The target was a GNAT family N-acetyltransferase from Pseudomonadota.

Target sequence: MLELKPLAEEKREWFISSLQWAFKQAMLDELAENEEIISREEIEATMKADTAQSLQIEYQGQPVAGAVVRIDEQTQRNCLDLFFVTANEHSKGFGLTAWQAIERHYPQTKIWETHTPYFEKRNIHFYVNKCGFKIVEFYHEKNPDPHSPNLQKNEQNSPLDEMFRFEKEMKTP

Starting nanobody, numbered sequentially along the chain: QVQLVESGGALVQPGGSLRLSCAASGFTFILSTLRWYRQAPGKEREWVAGMMTIGRRTSYEDSVKGRFTISRDDARNTVYLQMNSLKPEDTAVYYCNVNKGRSYWGQGTQVTVSS

Backbone model:
Amino acid sequence: MLELKPLAEEKREWFISSLQWAFKQAMLDELAENEEIISREEIEATMKADTAQSLQIEYQGQPVAGAVVRIDEQTQRNCLDLFFVTANEHSKGFGLTAWQAIERHYPQTKIWETHTPYFEKRNIHFYVNKCGFKIVEFYHEKNPDPHSPNLQKNEQNSPLDEMFRFEKEMKTP
Amino acid sequence: QVQLVESGGALVQPGGSLRLSCAASGFTFILSTLRWYRQAPGKEREWVAGMMTIGRRTSYEDSVKGRFTISRDDARNTVYLQMNSLKPEDTAVYYCNVNKGRSYWGQGTQVTVSS
């Protein structure tokens, strides 16, 4: 029932503001009131990246989610760079349905990759338990980056610096 | 192909300034942590500066506070380290690091501060 479309130019402002709002709502406990979570410039750079495709996802003609993916036509190791459900629609369980629409739209994909900051515990549950991703990498003080031989954490190195990397191996069509 | 390429390292006199650049290809910096490290001869690699993805906050190792500034240009997919009031102890190879679920490193750029 969800329809996936290329992001229309007239929906660009809706995409940006809705993404910023959704990320802000998800992180209310982690941010001071006046902190920005993700800038317009970051979103635009992601939309303009090589091989990027910006998507709007609709239910009965109404936009309910958005995404930016990167498609590697040669390898079909594809990336989900940005994904949001509008704040109201997130509580209705559209997250999984929207992800499934993305999967169906790119049926040649061999591997999907995405990542999320550690503090986004709902994203970990969503990707692993609902979407079927596997955690393939996590860097933090108990599993330090092997290319950083001695990270003596400074006082500014918060949990927000820690990331999960997820992969989902897709069945060959 | 994901790559980080540093540039801007040079020989400079004490008190001088340099601006290092780190250009990324194959990904963007969205939802990333951006860091600069340095390694002096015979020493372990040490963290110098960072920019946290959330809130876009910056942090600095004590000896460079007030002299170094990390910044980014998302449109150019580039992170910078502005280094002012350089001292001989700043001599090192400087490395760019980006953590976006994977840790990516550049090959480094040499900064030498000598009269």
């Amino acid at each position: 029932m969800l329809e996936l479309k290329p992001l229309a130019e007239e929906k660009r402002e809706w995409f940006i503001s809705s993404l910023q709002w959704a990320f802000k709502q998800a992180m209310l406990d982690e941010l001071a009131e006046n902190e920005e979570i993700i800038s317009r410039e970051e979103i635009e750079a992601t939309m303009k990246a090589d091989t990027a495709q910006s998507l709007q996802i609709e239910y009965q003609g109404q936009p309910v989610a958005g995404a930016v993916v990167r498609i590697d036509e040669q390898t079909q190791r594809n990336c989900l760079d940005l994904f949001f459900v509008t704040a109201n629609e997130h509580s209705k369980g559209f997250g999984l349905t929207a992800w499934q629409a993305i999967e169906r739209h790119y049926p040649q994909t061999k591997i999907w990759e995405t990542h999320t900051p550690y503090f986004e515990k709902r994203n970990i549950h969503f990707y692993v338990n609902k979407c079927g991703f596997k955690i393939v990498e996590f860097y933090h003080e108990k599993n330090p980056d092997p290319h950083s031989p001695n990270l003596q954490k400074n006082e500014q190195n918060s949990p927000l610096d820690e990331m999960f990397r997820f992969e989902k191996e897709m069945k060959t069509p | 192909q994901v790559q980080l390429v540093e540039s801007g390292g040079a020989l400079v006199q004490p008190g001088g300034s340099l601006r290092l650049s780190c250009a990324a290809s194959g990904f963007t910096f969205i939802l990333s942590t951006l860091r600069w490290y340095r390694q002096a001869p015979g020493k372990e690699r040490e963290w110098v500066a960072g920019m946290m993805t959330i809130g876009r906050r910056t942090s600095y190792e004590d000896s460079v506070k007030g002299r170094f500034t990390i910044s980014r240009d998302d449109a150019r997919n580039t992170v910078y380290l502005q280094m002012n009031s350089l001292k001989p102890e700043d001599t090192a190879v400087y490395y760019c690091n980006v953590n976006k679920g994977r840790s990516y490193w550049g090959q480094g750029t040499q900064v030498t501060v000598s009269s």

All structures and effects described here came from computational prediction rather than measurement, and may not reflect real binding.

Trial 1 combined G26R, I54F and N99S, a variant predicted to bind less avidly than the starting design, which remained the current lead. The binder's Ile54 had rested against target Met27, Leu31, Ile37 and Phe119, its Asn99 against Met163, and its Gly26 only faintly against Arg70. Phenylalanine may have crowded that hydrophobic patch, but the variant had no reliable pose, and no single substitution could be blamed.

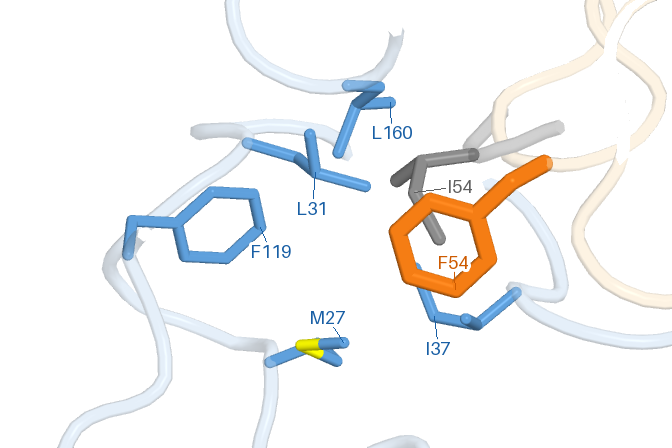
I54F beside target Met27, Leu31, Ile37 and Phe119, with the old side chain gray, the new one orange and target residues blue. Here and below, any dashes link polar atoms that lie close in one sampled model; a bond that most other predictions lack is treated as absent in the text.

Trial 2 made G101D, which, by the prediction, likely diminished binding. The binder's Gly101, in CDR3, had grazed target His115, Glu137, Tyr139 and residues 163 to 165. The variant could not be placed confidently, suggesting little room there for a charged side chain.

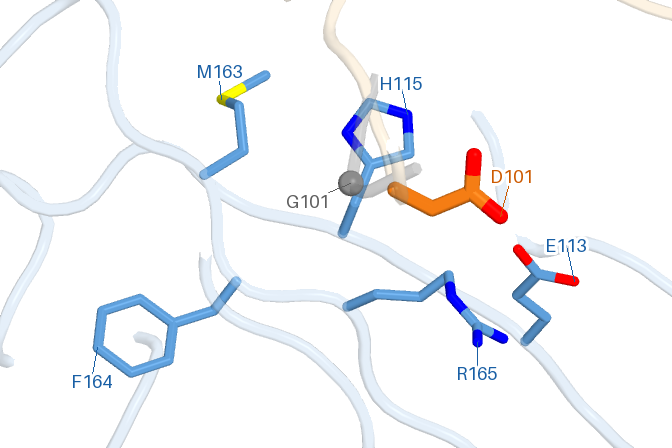
G101D laid onto the earlier pose, near target Glu113, His115 and Arg165.

Trial 3 brought together F27A, N99G and G101E, and predicted affinity went down. The binder's Phe27 had no stable target contact to lose, but Asn99 gave up the side chain that met target Met163, and position 101 again became acidic. No dependable pose emerged to separate these effects.

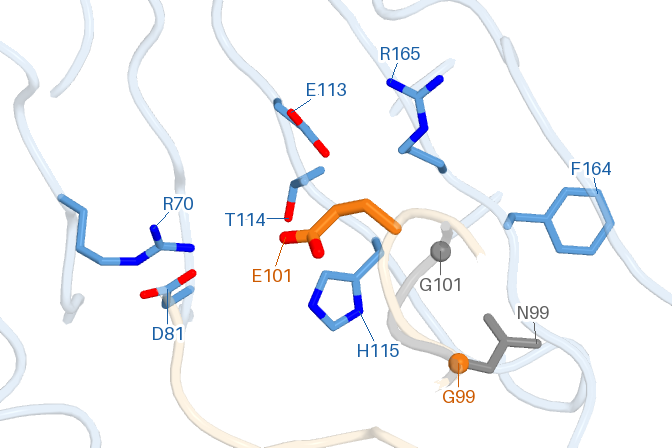
G101E and N99G laid onto the earlier pose, near target Glu113, His115 and Arg165.

For trial 4, with S32W, G55R and G101V, binding was expected to be weaker than the current lead's. The binder's Ser32 had made no lasting contact, while Gly55 had shared a backbone hydrogen bond with target Glu36. The pose was again uncertain. Every variant lacking Gly101 had fared worse, consistent with a tight space, though only G101D tested this alone.

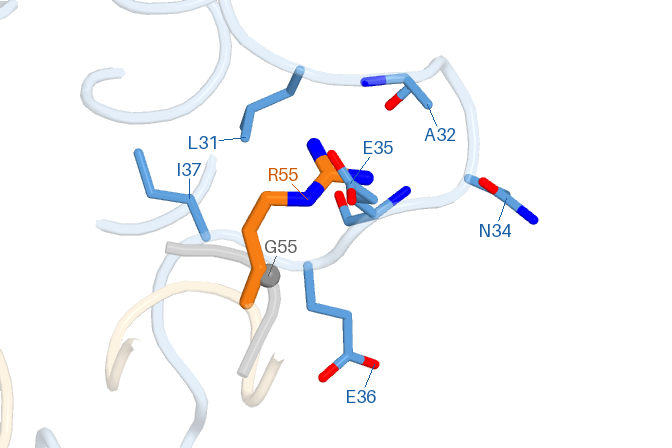
G55R laid onto the earlier pose, near target Glu35, Glu36 and Ile37.

Trial 5 made F27Y in CDR1, and this variant was predicted to bind more avidly, becoming the current lead. Neither ring held a steady contact with the target, so any benefit was probably indirect. The binder's Thr33 gained a hydrogen bond to target Asp161, and its Arg57 one to the backbone of Glu30, while Asn99 left Met163.

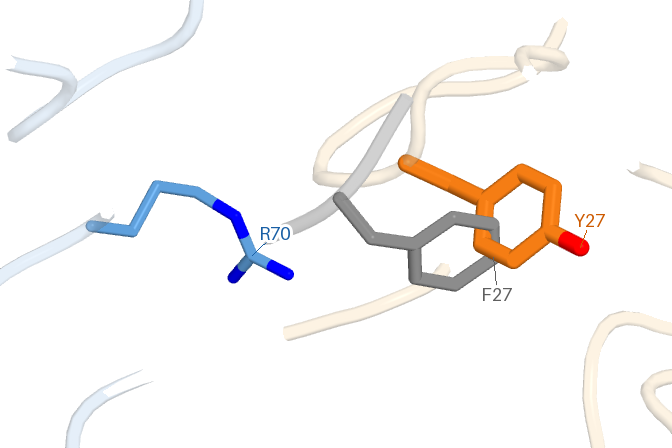
F27Y, with target Arg70 nearby.

Trial 6 tried T33V, which the prediction suggested would diminish binding. Valine resembles threonine in shape but lacks the hydroxyl, so the binder presumably lost its hydrogen bond to target Asp161. No trustworthy pose was available to confirm this.

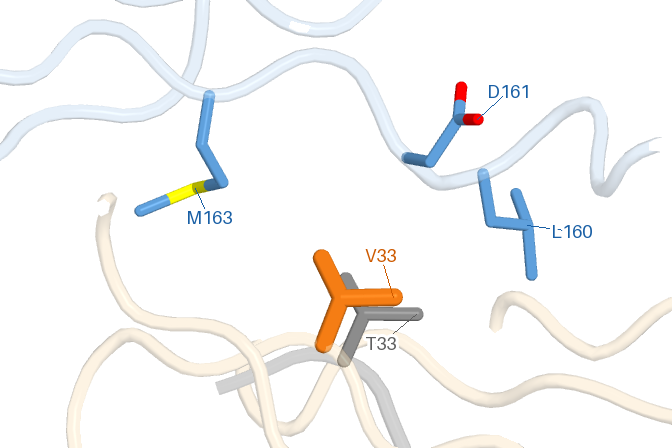
T33V near target Leu160, Asp161 and Met163.

Trial 7 made I30T, and predicted affinity fell. The binder's Ile30 had nestled against target Ile38, Glu42, Thr46 and Leu82. A smaller, more polar side chain may have filled this site less well, though the variant's placement was unresolved.

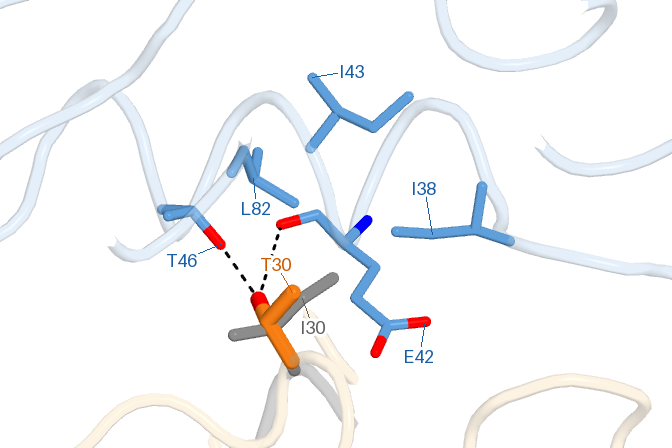
I30T beside target Ile38, Glu42, Thr46 and Leu82.

For trial 8, which joined I30T to G55L and R56S, binding was expected to be far stronger, and all three substitutions passed into the current lead. The binder's Thr30 hydrogen-bonded to target Thr46 and lay against Asp81 and Leu82, while the backbones of binder residues 30 and 31 bonded to target His115. In CDR2, Leu55 covered target Met27, Glu35 and Ile37, where glycine had offered almost nothing. Ser56 surrendered arginine's hydrogen bond to target Ser39 and salt bridge with Glu42, and the binder's Thr33 let go of Asp161.

Since I30T alone had been unfavorable, threonine's value apparently depended on the CDR2 substitutions, whose separate shares remained unknown.

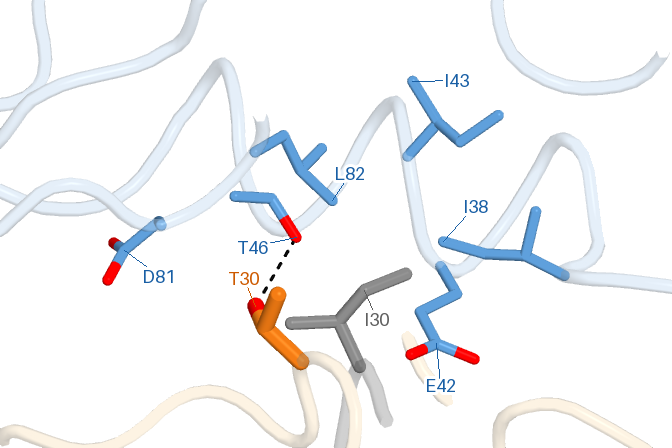
I30T beside target Thr46, Asp81 and Leu82.

Trial 9 made K100R, a variant predicted to bind far less avidly than the current lead. Both binder side chains leaned on target His115 and sat near the like charge of Arg70. However, the binder's Thr30 lost target Asp81, Leu82 and its backbone bond to His115, so the bulkier arginine may have displaced CDR1.

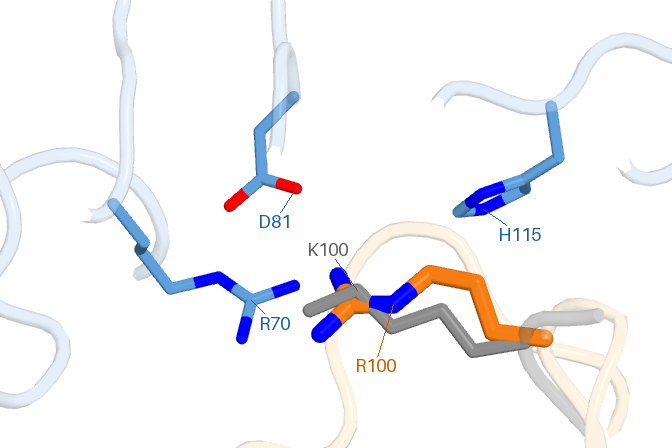
K100R among target Arg70, Asp81 and His115.

Trial 10 combined T30I, K100R and S103Q, which likely diminished binding greatly, according to the prediction. The binder's Arg100 now formed a salt bridge with target Asp81 and hydrogen bonds to His115. Yet Ile30 lacked threonine's bonds to target Thr46 and His115, and Gln103 lost serine's bond to Asp145. An attractive new salt bridge evidently did not offset such losses.

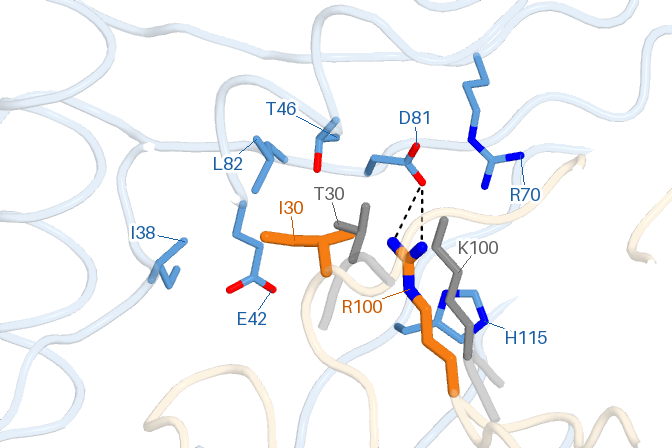
T30I and K100R near target Thr46, Arg70, Asp81 and His115.

Trial 11 tried T30D, and predicted affinity dropped steeply. No credible pose was found. The substitution would put a negative charge on the binder close to target Glu42, Asp81 and the hydrophobic Leu82, a plausibly poor setting for it.

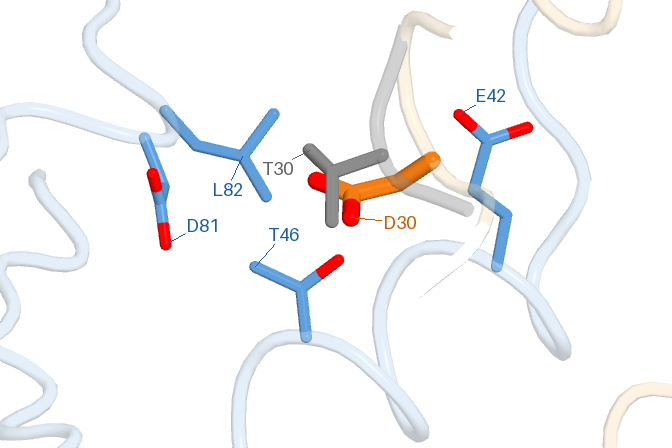
T30D laid onto the earlier pose, near target Glu42, Thr46, Asp81 and Leu82.

For trial 12, F29L, binding was expected to be much weaker than the current lead's. The binder's Phe29 had only brushed target Glu42, and leucine made no steady contact. Neighboring Thr30, however, moved from packing against target Thr46, Asp81 and Leu82 to Glu42 and Ala45, suggesting that the ring had supported the loop's shape.

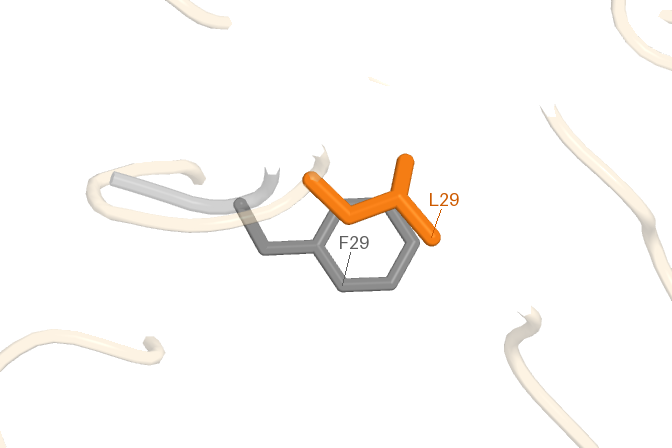
F29L, with no target residue close enough to be drawn.

Trial 13 made L55F, a variant predicted to bind far less avidly. Phenylalanine kept the contacts of the binder's Leu55 and added target Leu31 and Phe119. Meanwhile, the binder's Thr30 lost target Asp81, Leu82 and His115. The larger ring seemed to gain local contact at the cost of seating CDR1 properly.

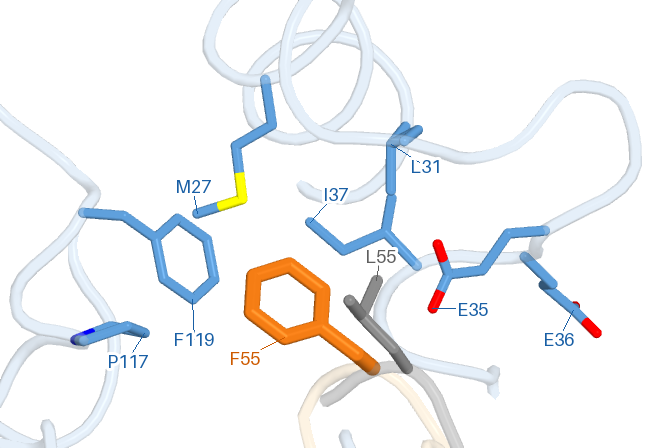
L55F against target Met27, Leu31, Glu35, Ile37 and Phe119.

Trial 14 tried T30N, which the prediction indicated would sharply diminish binding. The binder's Asn30 kept the hydrogen bond to target Thr46 but lost threonine's packing and backbone bond to His115. The pose shifted, and binder Leu31 left target Phe23. Threonine's compact, branched shape therefore appeared to matter alongside its hydroxyl.

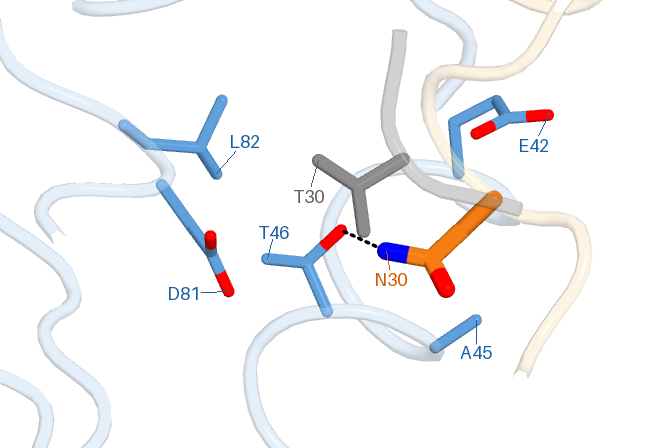
T30N near target Thr46, Asp81 and Leu82.

Trial 15 combined T28V, L55T and S103D, and predicted affinity stayed about the same, so the current lead was kept. Binder position 28 lost target Ala49, position 55 barely reached Met27 and Glu35, and position 103 lost its bond to Asp145. New contacts, from binder Tyr27 to target Ala45 and Thr46 and from binder Leu31 to target Ile38, may have compensated.

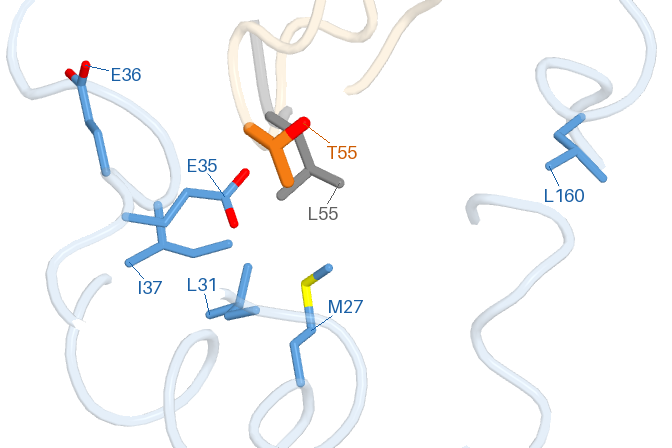
L55T near target Met27, Leu31, Glu35 and Glu36.

For trial 16, Y27F, binding was expected to be stronger, and this variant became the current lead. Again, neither ring steadily touched the target. The binder's Arg35 gained a salt bridge and its Asn99 a hydrogen bond, both with target Asp145, while its Thr28 and Thr30 eased off target Ala49 and Asp81, respectively. This reversed trial 5, suggesting that the preferred ring depended on the surrounding sequence.

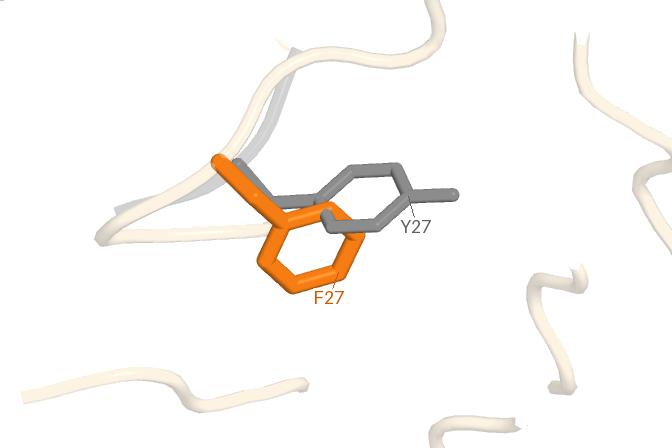
Y27F, with no target residue near enough to be shown.

Trial 17 made S103N, a variant predicted to bind less avidly than the current lead. The binder's Ser103 by now only skimmed target Asp145 and His147, whereas asparagine pressed against Asp145. Binder Arg35 and Asn99 lost their bonds to that aspartate, which probably outweighed new framework contacts with target Ser148 and Leu151.

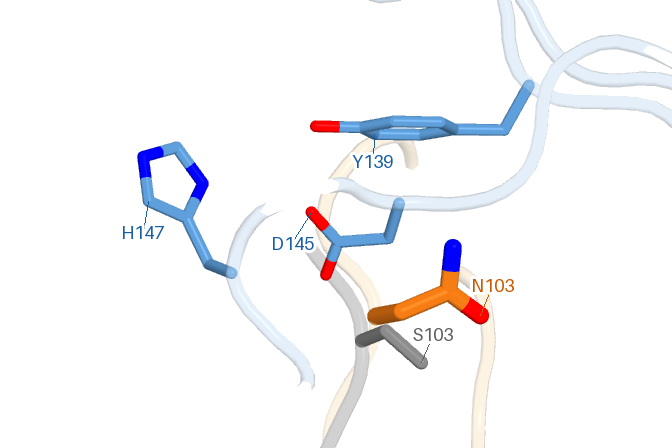
S103N near target Tyr139, Asp145 and His147.

Trial 18 tested T28V alone, and by the prediction it likely diminished binding greatly. Valine sat against target Ala49, which the binder's Thr28 had scarcely reached, but binder Arg35 and Asn99 again lost target Asp145. The local contacts did not explain that distant change, or why the substitution had been tolerated within trial 15's combination.

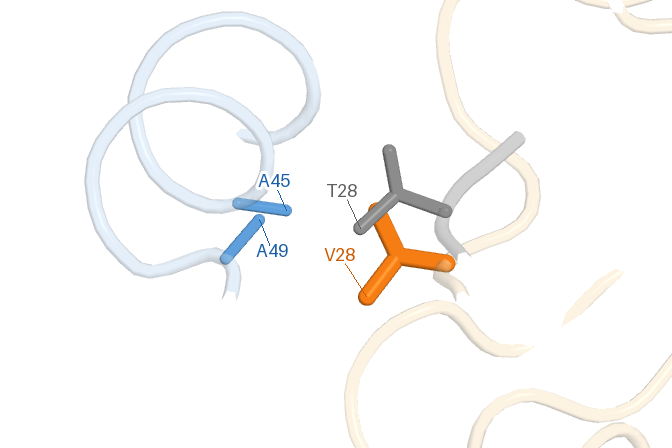
T28V beside target Ala45 and Ala49.

The best design overall came from trial 16 and differed from the start by I30T, G55L and R56S. It had a confidently modelled interface and was predicted to bind far more strongly than the starting nanobody.

Final sequence: QVQLVESGGALVQPGGSLRLSCAASGFTFTLSTLRWYRQAPGKEREWVAGMMTILSRTSYEDSVKGRFTISRDDARNTVYLQMNSLKPEDTAVYYCNVNKGRSYWGQGTQVTVSS

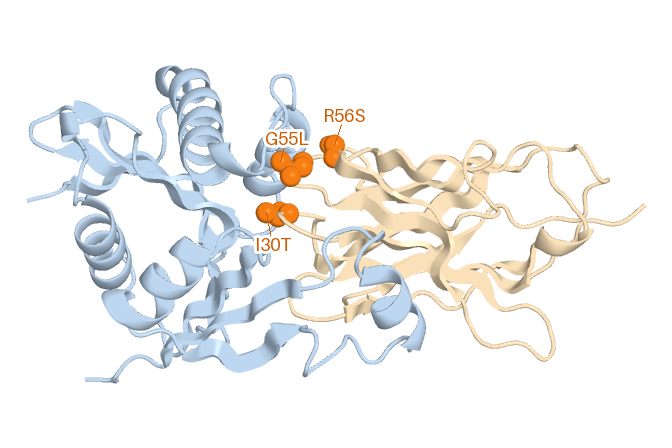
The final complex, with the target pale blue, the binder pale orange and the side chains that differ from the start as orange spheres.

The predictions favored a binder with CDR1 seated against target Thr46, Leu82 and His115. With Leu55 and Ser56 in place, this called for threonine at binder position 30, flanked by Phe29 and by Leu31, which reached target Phe23. The target's hydrophobic patch around Met27, Ile37 and Phe119 suited the binder's aliphatic Ile54 and Leu55, although threonine at 55 was tolerated in one combination. Acidic target residues were met by binder arginines: Glu35 by Arg57, Glu42 by Arg72, Glu113 by Arg102, and Asp145 by Arg35, assisted by Asn99.

The predictions also favored keeping the binder's Thr28, Lys100, Gly101 and Ser103. They disfavored aspartate or asparagine at 30, phenylalanine at 55, arginine at 100 and an acidic side chain at 101. Above all, added local contact tended not to pay when it loosened the binder's hold around target Leu82 and His115 or on Asp145.